# Fitting a minibinder to a polyketide cyclase

The surface covered by our binder, on a polyketide cyclase from Polyangiaceae, had two parts: a helical stretch rich in oily side chains, and neighboring strands and loops that mixed hydrophobic and polar groups. Every structure and binding outcome here was computed, and none was measured.

The target: MPLLFTIEERFDASPEDVFRLATDIDAFGDWMPNFVRVEKLTGAVVGKGAMWRETRKMFGKESTELFEVTAAEPGRRLDLFVDGQKGTTGRGAYRFRYVFEPEGAGTLLKMEGEIAGMGWFMETLGRLFIGSFKKAVHGDLKAMKTHLERRRAS

The starting binder, 75 residues long: SKKAVRQYIDVLRRRYPALYRSFQDYLAEKAEEDDDDDDELSEEEVDADFNMYAFFHGLDDSDFAAAYAELLAEQ

Modelled complex:
Amino acid sequence: MPLLFTIEERFDASPEDVFRLATDIDAFGDWMPNFVRVEKLTGAVVGKGAMWRETRKMFGKESTELFEVTAAEPGRRLDLFVDGQKGTTGRGAYRFRYVFEPEGAGTLLKMEGEIAGMGWFMETLGRLFIGSFKKAVHGDLKAMKTHLERRRAS
Amino acid sequence: SKKAVRQYIDVLRRRYPALYRSFQDYLAEKAEEDDDDDDELSEEEVDADFNMYAFFHGLDDSDFAAAYAELLAEQ
């Protein structure tokens, strides 16, 4: 059974600006927590089929994951897939579905996350994984929020 | 449940004491580096972080399954 979770975050930036930062691969190092490096695989344009390898320091160890954009509507929607079998951990299938809703001049970002392919372990102890994983993903969104809001304040 | 999570983590610590010691070192290093966060982690947060630490540091499905089987045998 897949593990499902949701996160919401509010930004003082337009949906277009939030989407642009979330998809500007070359700028990931400017805001992402624990960023190590990124390797673009499909070139500069982020749309359906775009792929990159993203390395973060996770719990004291470098971990590389292969990201694929499975749907993109600029300023409105971004769906990402991570095949954990092709990354450092060697397992898991991760889906992130982001919806960017206008809220005044800002954005209400809603994210639905799905983790599958972790085996029978996930059915029994999935709450241990999902809590820490959800915290890490939410931390990314908070860092992105802080980065965009510093630009506006300066 | 919180009790079940704690019991499971106790099993992991007993089975993999060197891993747990390295996790404690990681927590100490992180605390020295993170001056922006004065809040201490709860026991539940530490337990969840150790589980994730184990995952990223090479325990595979069979390792986790063995720890779980030991937990069940202790019930």

Each variant was built on the best design so far, the incumbent, and compared with it.

## 1. Binder position 48

Changing Ala48 to Phe left the binder, by prediction, no more or less sticky toward the target. Alanine, in helix 3, had made a backbone hydrogen bond to target Ser132. The new ring lay against target Phe129, Ser132 and Phe133, but binder Asp49 lost its own hydrogen bond to that serine. Perhaps the changes canceled. We kept the starting design.

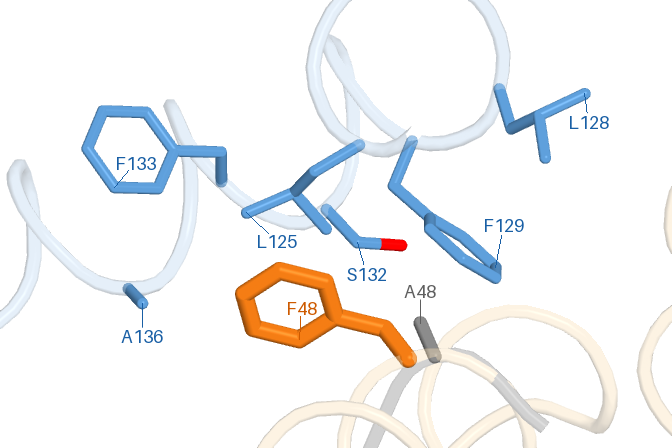
Ala48 to Phe near target Phe129, Ser132 and Phe133, with the old side chain gray, the new one orange and target residues blue. Only one of the repeated predictions is pictured each time, with dashes for its possible hydrogen bonds; some don't hold up in repeat predictions, and the text doesn't count them.

## 2. Binder position 51

With Asn51 to Leu, predicted binding improved. One helical turn further along, the asparagine had rested on target Leu128, whereas leucine met target Leu125 and Phe129. Burying a polar amide among such groups costs hydration, so a hydrocarbon probably suited them better. This variant became the incumbent.

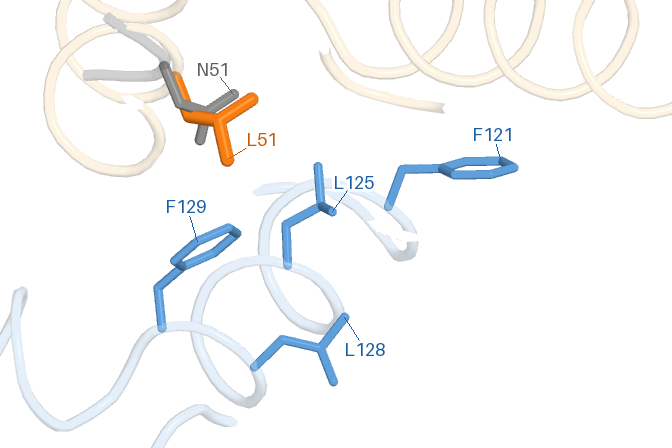
Asn51 to Leu among target Phe121, Leu125, Leu128 and Phe129.

## 3. Binder positions 48, 49 and 56

The binder bearing Ala48 to Phe, Asp49 to Tyr and Phe56 to Tyr was predicted to outperform the incumbent. Phe48 extended alanine's contact with target Phe129 to Ser132 and Phe133, while binder Met52 lost Phe133. Tyr49 replaced a charge beside target Phe59 with a plausibly more compatible ring. Tyr56 stayed against target Met58, Phe59, Ser63 and Thr89, without the earlier backbone hydrogen bond to target Lys61. We could not apportion the credit, and all three were carried forward.

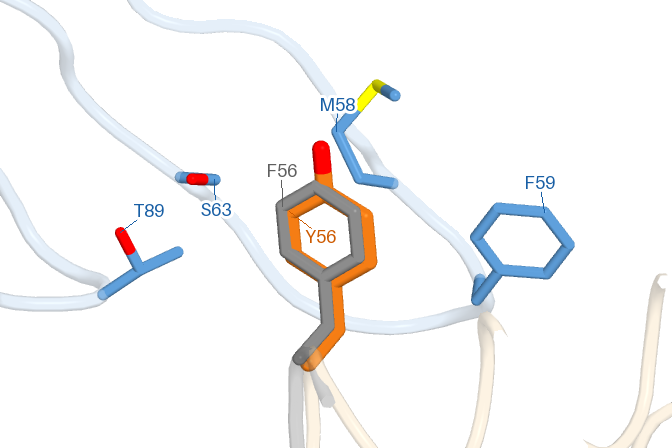
Phe56 to Tyr beside target Met58, Phe59, Ser63 and Thr89.

## 4. Binder position 64

For Phe64 to Lys, the computed verdict was a large loss. The phenylalanine, in helix 4, had nestled against target Met122 and Leu125; with lysine, the binder could not be placed reliably. A charged, flexible chain was presumably a poor replacement on that greasy patch. The incumbent stood.

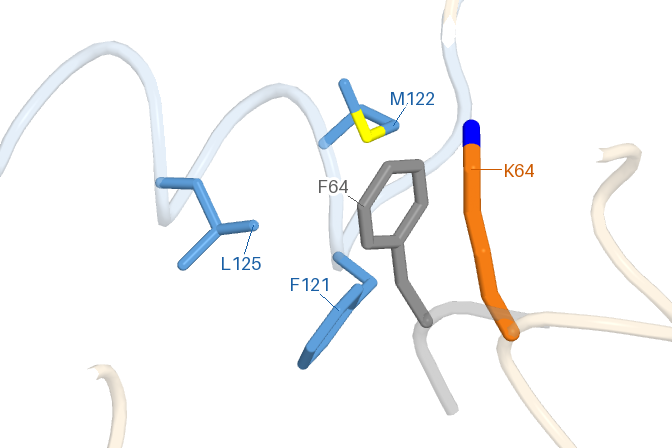
Phe64 to Lys near target Phe121, Met122 and Leu125.

## 5. Binder positions 26, 48 and 52

Together, Tyr26 to Ile, Phe48 to Val and Met52 to Trp made the modelled binder far less sticky. Tyr26, in helix 2, and Met52 had both touched target Phe59, while Phe48 had covered the target helix around Phe133. No dependable complex emerged, so lost ring contacts and crowding by tryptophan remained guesses. None was kept.

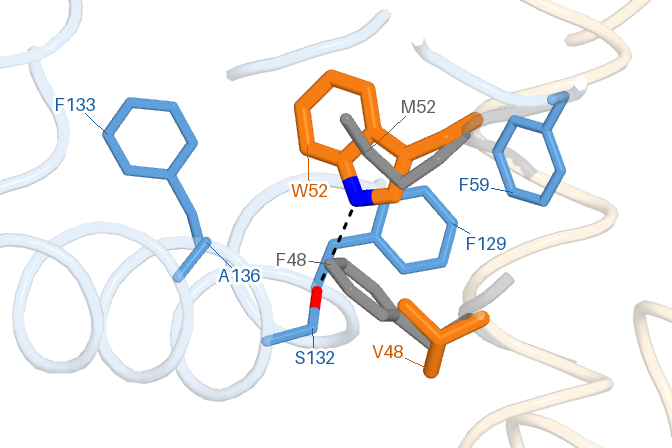
Phe48 to Val and Met52 to Trp near target Phe59, Phe129, Ser132 and Phe133.

## 6. Binder positions 48, 49 and 60

With Phe48 to Trp, Tyr49 to Gly and Asp60 to Gln, predicted binding held. Tryptophan kept the phenylalanine's partners and also reached target Met122, Leu125 and Gly126. Glycine all but let go of target Phe59, and glutamine gave up the aspartate's salt bridge to target Arg91, although binder Phe55 and Leu59 gained backbone hydrogen bonds to that arginine. Gains may have balanced losses, and the incumbent stayed.

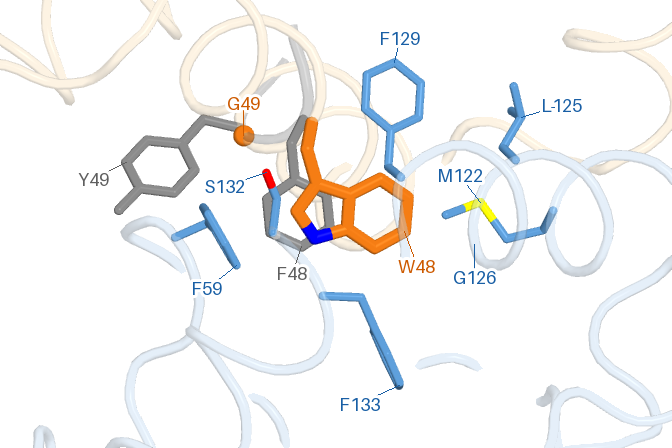
Phe48 to Trp and Tyr49 to Gly with target Phe59, Met122, Leu125, Phe129 and Phe133.

## 7. Binder positions 48, 55 and 61

The variant carrying Phe48 to Ala, Phe55 to Tyr and Asp61 to Glu fell far below the incumbent in predicted binding. Alanine merely grazed the target helix, and binder Leu51 lost target Leu125. Tyr55 retained target Thr89, Arg91, Met118 and Met122 as neighbors. Glu61 lacked the aspartate's hydrogen bonds to the backbone of target Phe121 and Met122. Removing the ring at 48 was one plausible cause among several, and we dropped the set.

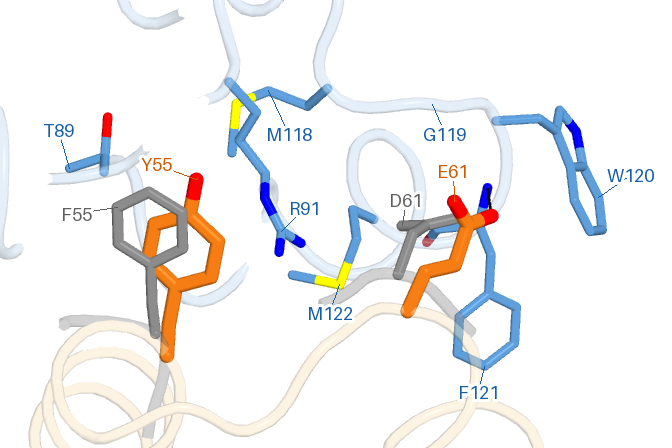
Asp61 to Glu and Phe55 to Tyr near target Thr89, Arg91, Met118, Phe121 and Met122.

## 8. Binder positions 26, 52 and 55

The prediction for Tyr26 to Phe, Met52 to Phe and Phe55 to Tyr was a large loss. Phe26 still lay on target Phe59 and Gly60. Phe52 added target Met122, Leu125 and Phe133 to methionine's contact with Phe59, and Tyr55 hydrogen-bonded to target Arg91 but left Thr89. Elsewhere, binder Tyr8, Tyr56 and Asp61 shed contacts. The added bulk may have disturbed the fit, though the contacts alone did not explain so steep a fall. The incumbent remained.

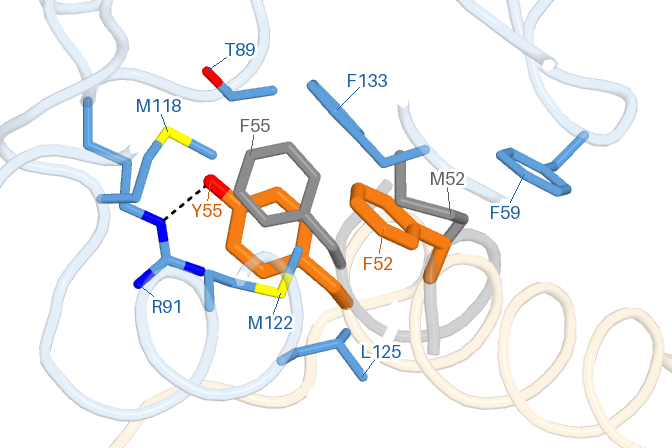
Phe55 to Tyr and Met52 to Phe amid target Phe59, Arg91, Met122, Leu125 and Phe133.

## 9. Binder position 61

On its own, Asp61 to Glu left predicted stickiness about the same. The longer acid, early in helix 4, hydrogen-bonded to the backbone of target Trp120 and Phe121, instead of Phe121 and Met122. Either carboxylate could apparently accept bonds there, which pointed suspicion in variant 7 toward the other substitutions or their combination. We kept aspartate.

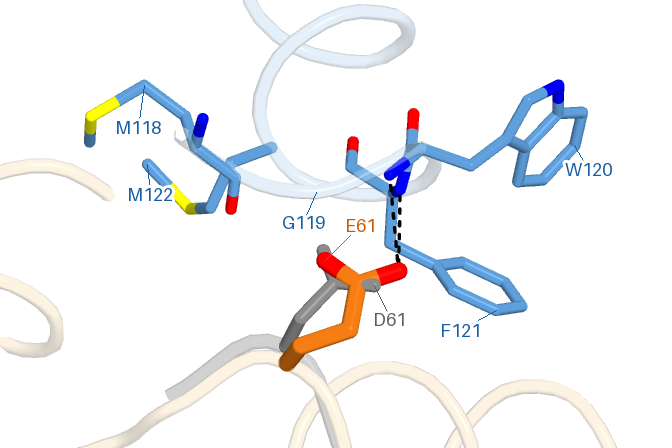
Asp61 to Glu beside target Gly119, Trp120, Phe121 and Met122.

## 10. Binder position 57

With His57 to Ile, computed binding worsened sharply. Both side chains touched target Lys61, but only histidine hydrogen-bonded to the backbone of target Phe59, something a hydrocarbon cannot do. Binder Asp47, Phe48 and Tyr49 also lost contacts, and new bonds to target Arg91 evidently did not compensate. The histidine may have held helix 3 in register, and it stayed.

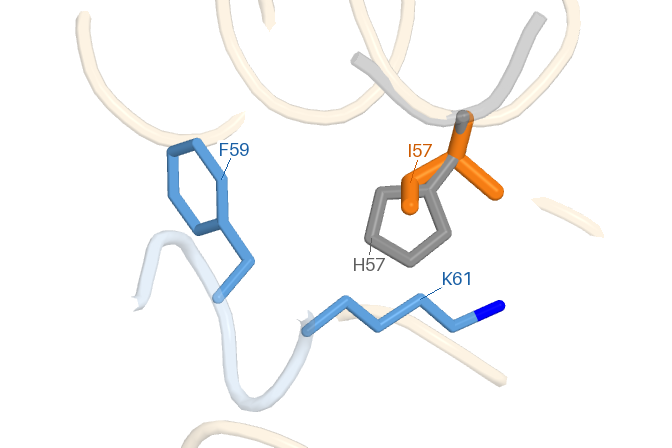
His57 to Ile next to target Phe59 and Lys61.

## 11. Binder positions 44, 47 and 55

The binder with Glu44 to Val, Asp47 to Gly and Phe55 to Tyr was predicted to underperform the incumbent. Valine preserved glutamate's contact with target Phe129, while glycine, which also tends to weaken helices, nearly lost aspartate's. Tyr55 hydrogen-bonded to target Thr89 but left Met122, and helix 4 loosened against target Phe121 and Leu125. Tyrosine at 55 had now appeared in three losing variants, though never alone. Nothing was adopted.

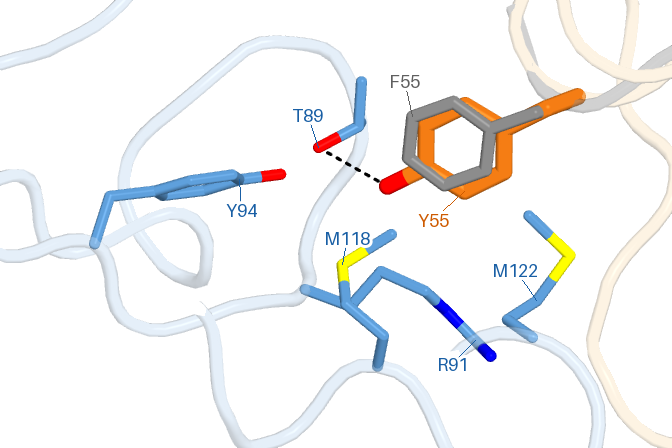
Phe55 to Tyr near target Thr89, Arg91, Met118 and Met122.

## 12. Binder position 39

For Asp39 to Glu, the predicted result was essentially no change. Neither acid, in the loop before helix 3, made lasting contact with the target, so a similar outcome was unsurprising. The incumbent was retained.

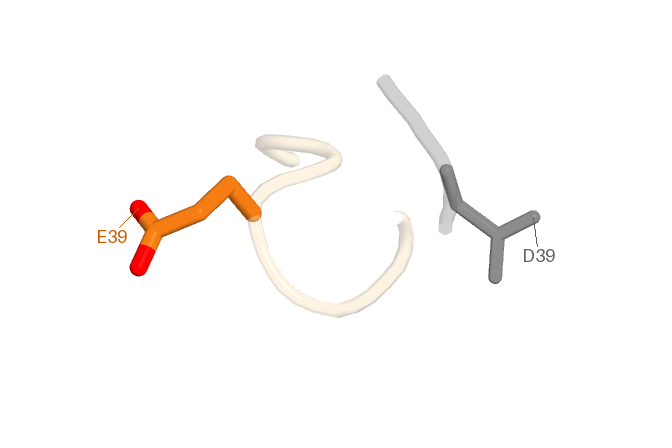
Asp39 to Glu, with the old binder laid onto the new pose and no target residue close enough to draw.

## 13. Binder positions 5, 48 and 56

Combining Val5 to Ile, Phe48 to Ala and Tyr56 to Phe rendered the binder much less sticky in the model. Position 5, in helix 1, slid from target Phe129 to Leu128, and binder Asp47 and Leu51 also lost Phe129. Alanine scarcely reached the target, while Phe56 kept the tyrosine's neighbors and added a backbone hydrogen bond to target Lys61. As in variant 7, removing the ring at 48 accompanied a rearranged interface, without proving the cause. We discarded the set.

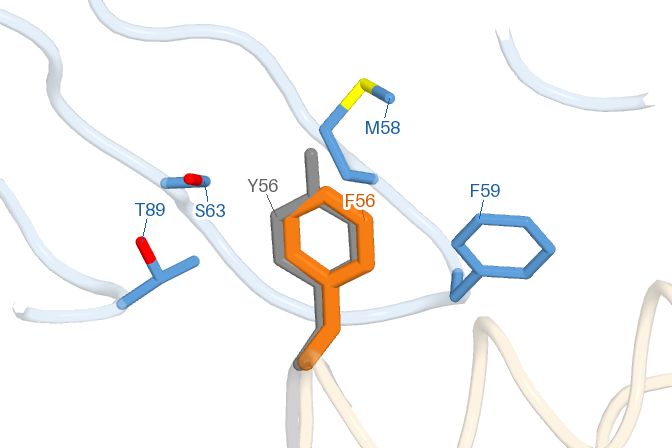
Tyr56 to Phe beside target Met58, Phe59, Ser63 and Thr89.

## 14. Binder positions 52, 53 and 60

With Met52 to Phe, Tyr53 to Glu and Asp60 to Tyr, predicted binding deteriorated badly. Met52 and Tyr53 had both leaned on target Phe59, and Asp60 had paired with target Arg91. The variant gave no trustworthy arrangement to inspect. Bulk at 52 or charge at 53 might have hurt; losing the salt bridge had been tolerated in variant 6. The incumbent stood.

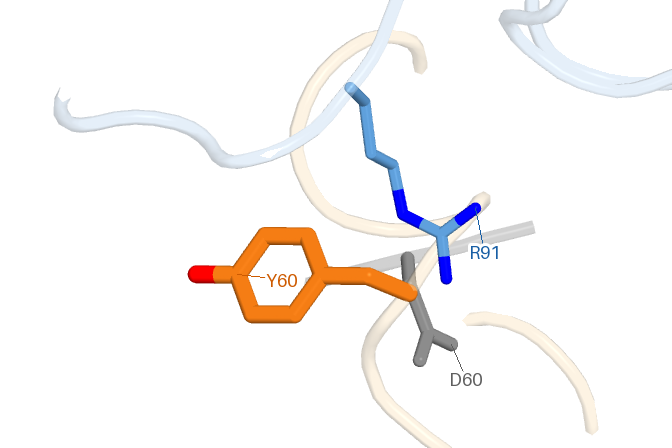
Asp60 to Tyr near target Arg91, with the variant laid onto the earlier design's pose.

## 15. Binder positions 39, 53 and 54

The variant bearing Asp39 to Glu, Tyr53 to His and Ala54 to Leu surpassed the incumbent in predicted binding. Glu39 now formed a salt bridge with target Lys135, and His53 preserved the ring contact with target Phe59, although binder Tyr26 lost target Gly60. Position 54 had no stable target partner before or after. Since Glu39 alone had neither formed that bridge nor helped, the gain seemed to involve at least one of its companions. All three entered the incumbent.

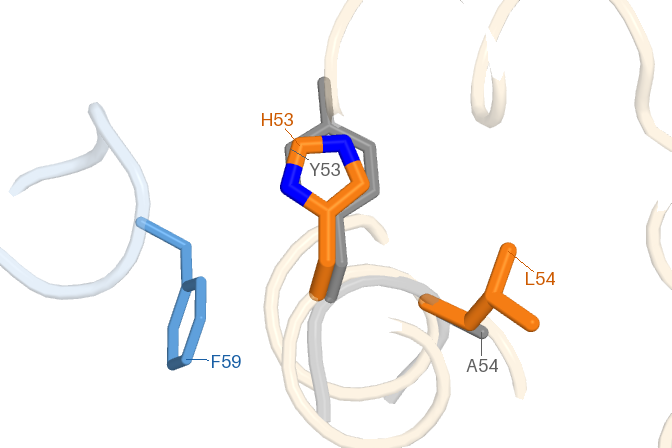
Tyr53 to His and Ala54 to Leu near target Phe59.

## 16. Binder positions 8, 39 and 55

The computed call for Tyr8 to Asn, Glu39 to Lys and Phe55 to Gln was a large loss. Tyr8 had rested on target Leu125, Glu39 had paired with target Lys135, and Phe55 had sat among target Thr89, Arg91, Met118 and Met122. No convincing complex was found. Removing both rings and reversing a charge could each have contributed, and none was kept.

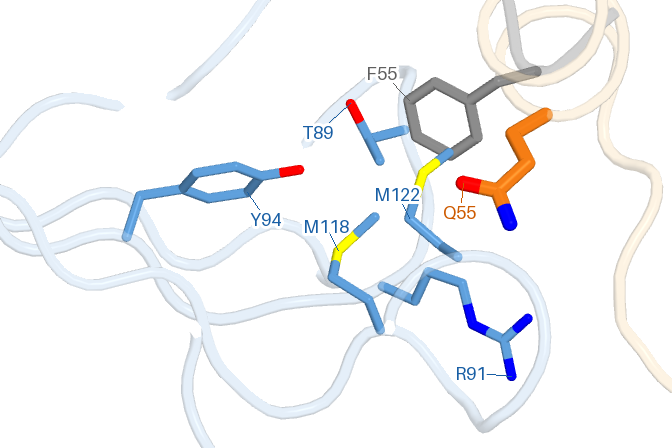
Phe55 to Gln near target Thr89, Arg91, Tyr94, Met118 and Met122.

## What this target wanted

The best design was variant 15, which accumulated the substitutions of variants 2, 3 and 15. It was predicted to bind far better than the start, with a confidently modelled interface.

Its sequence: SKKAVRQYIDVLRRRYPALYRSFQDYLAEKAEEDDDDDEELSEEEVDFYFLMHLFYHGLDDSDFAAAYAELLAEQ

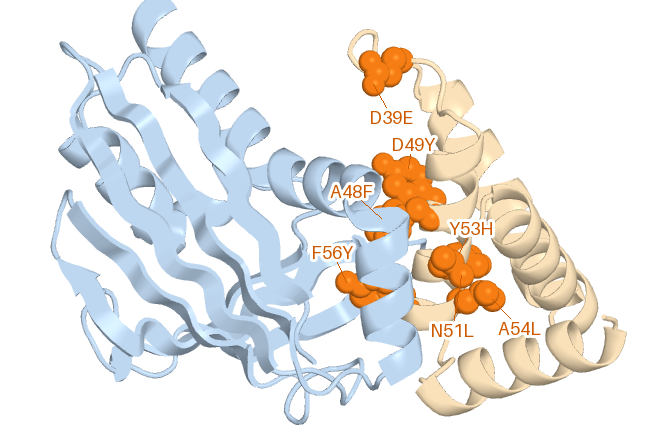
The whole final complex, with the target pale blue, the binder pale orange and side chains that differ from the start as orange spheres.

The predictions favored hydrophobic coverage of the target helix: leucine at binder 51 against Leu125 and Phe129, and phenylalanine at 64 against Met122 and Leu125. With more doubt, they favored a large aromatic at 48, facing Phe129 and Phe133, and Phe55 beside Arg91 and Met118. Around target Phe59, the best design used Met52 and rings at 26, 49, 53 and 56.

Polar groups appeared useful where they had specific partners. The predictions favored His57 bonding to the backbone of target Phe59, and accepted either acid at 61 near target Phe121. Salt bridges from binder Glu39 and Glu45 to target Lys135, and from Asp60 to target Arg91, were present but of unproven value.

The clearest things to avoid, by prediction, were lysine at binder 64 and isoleucine at 57, each very costly alone. Small side chains at 48, aromatics at 52 and replacements for Phe55 also fared poorly in the models, though only ever alongside other substitutions.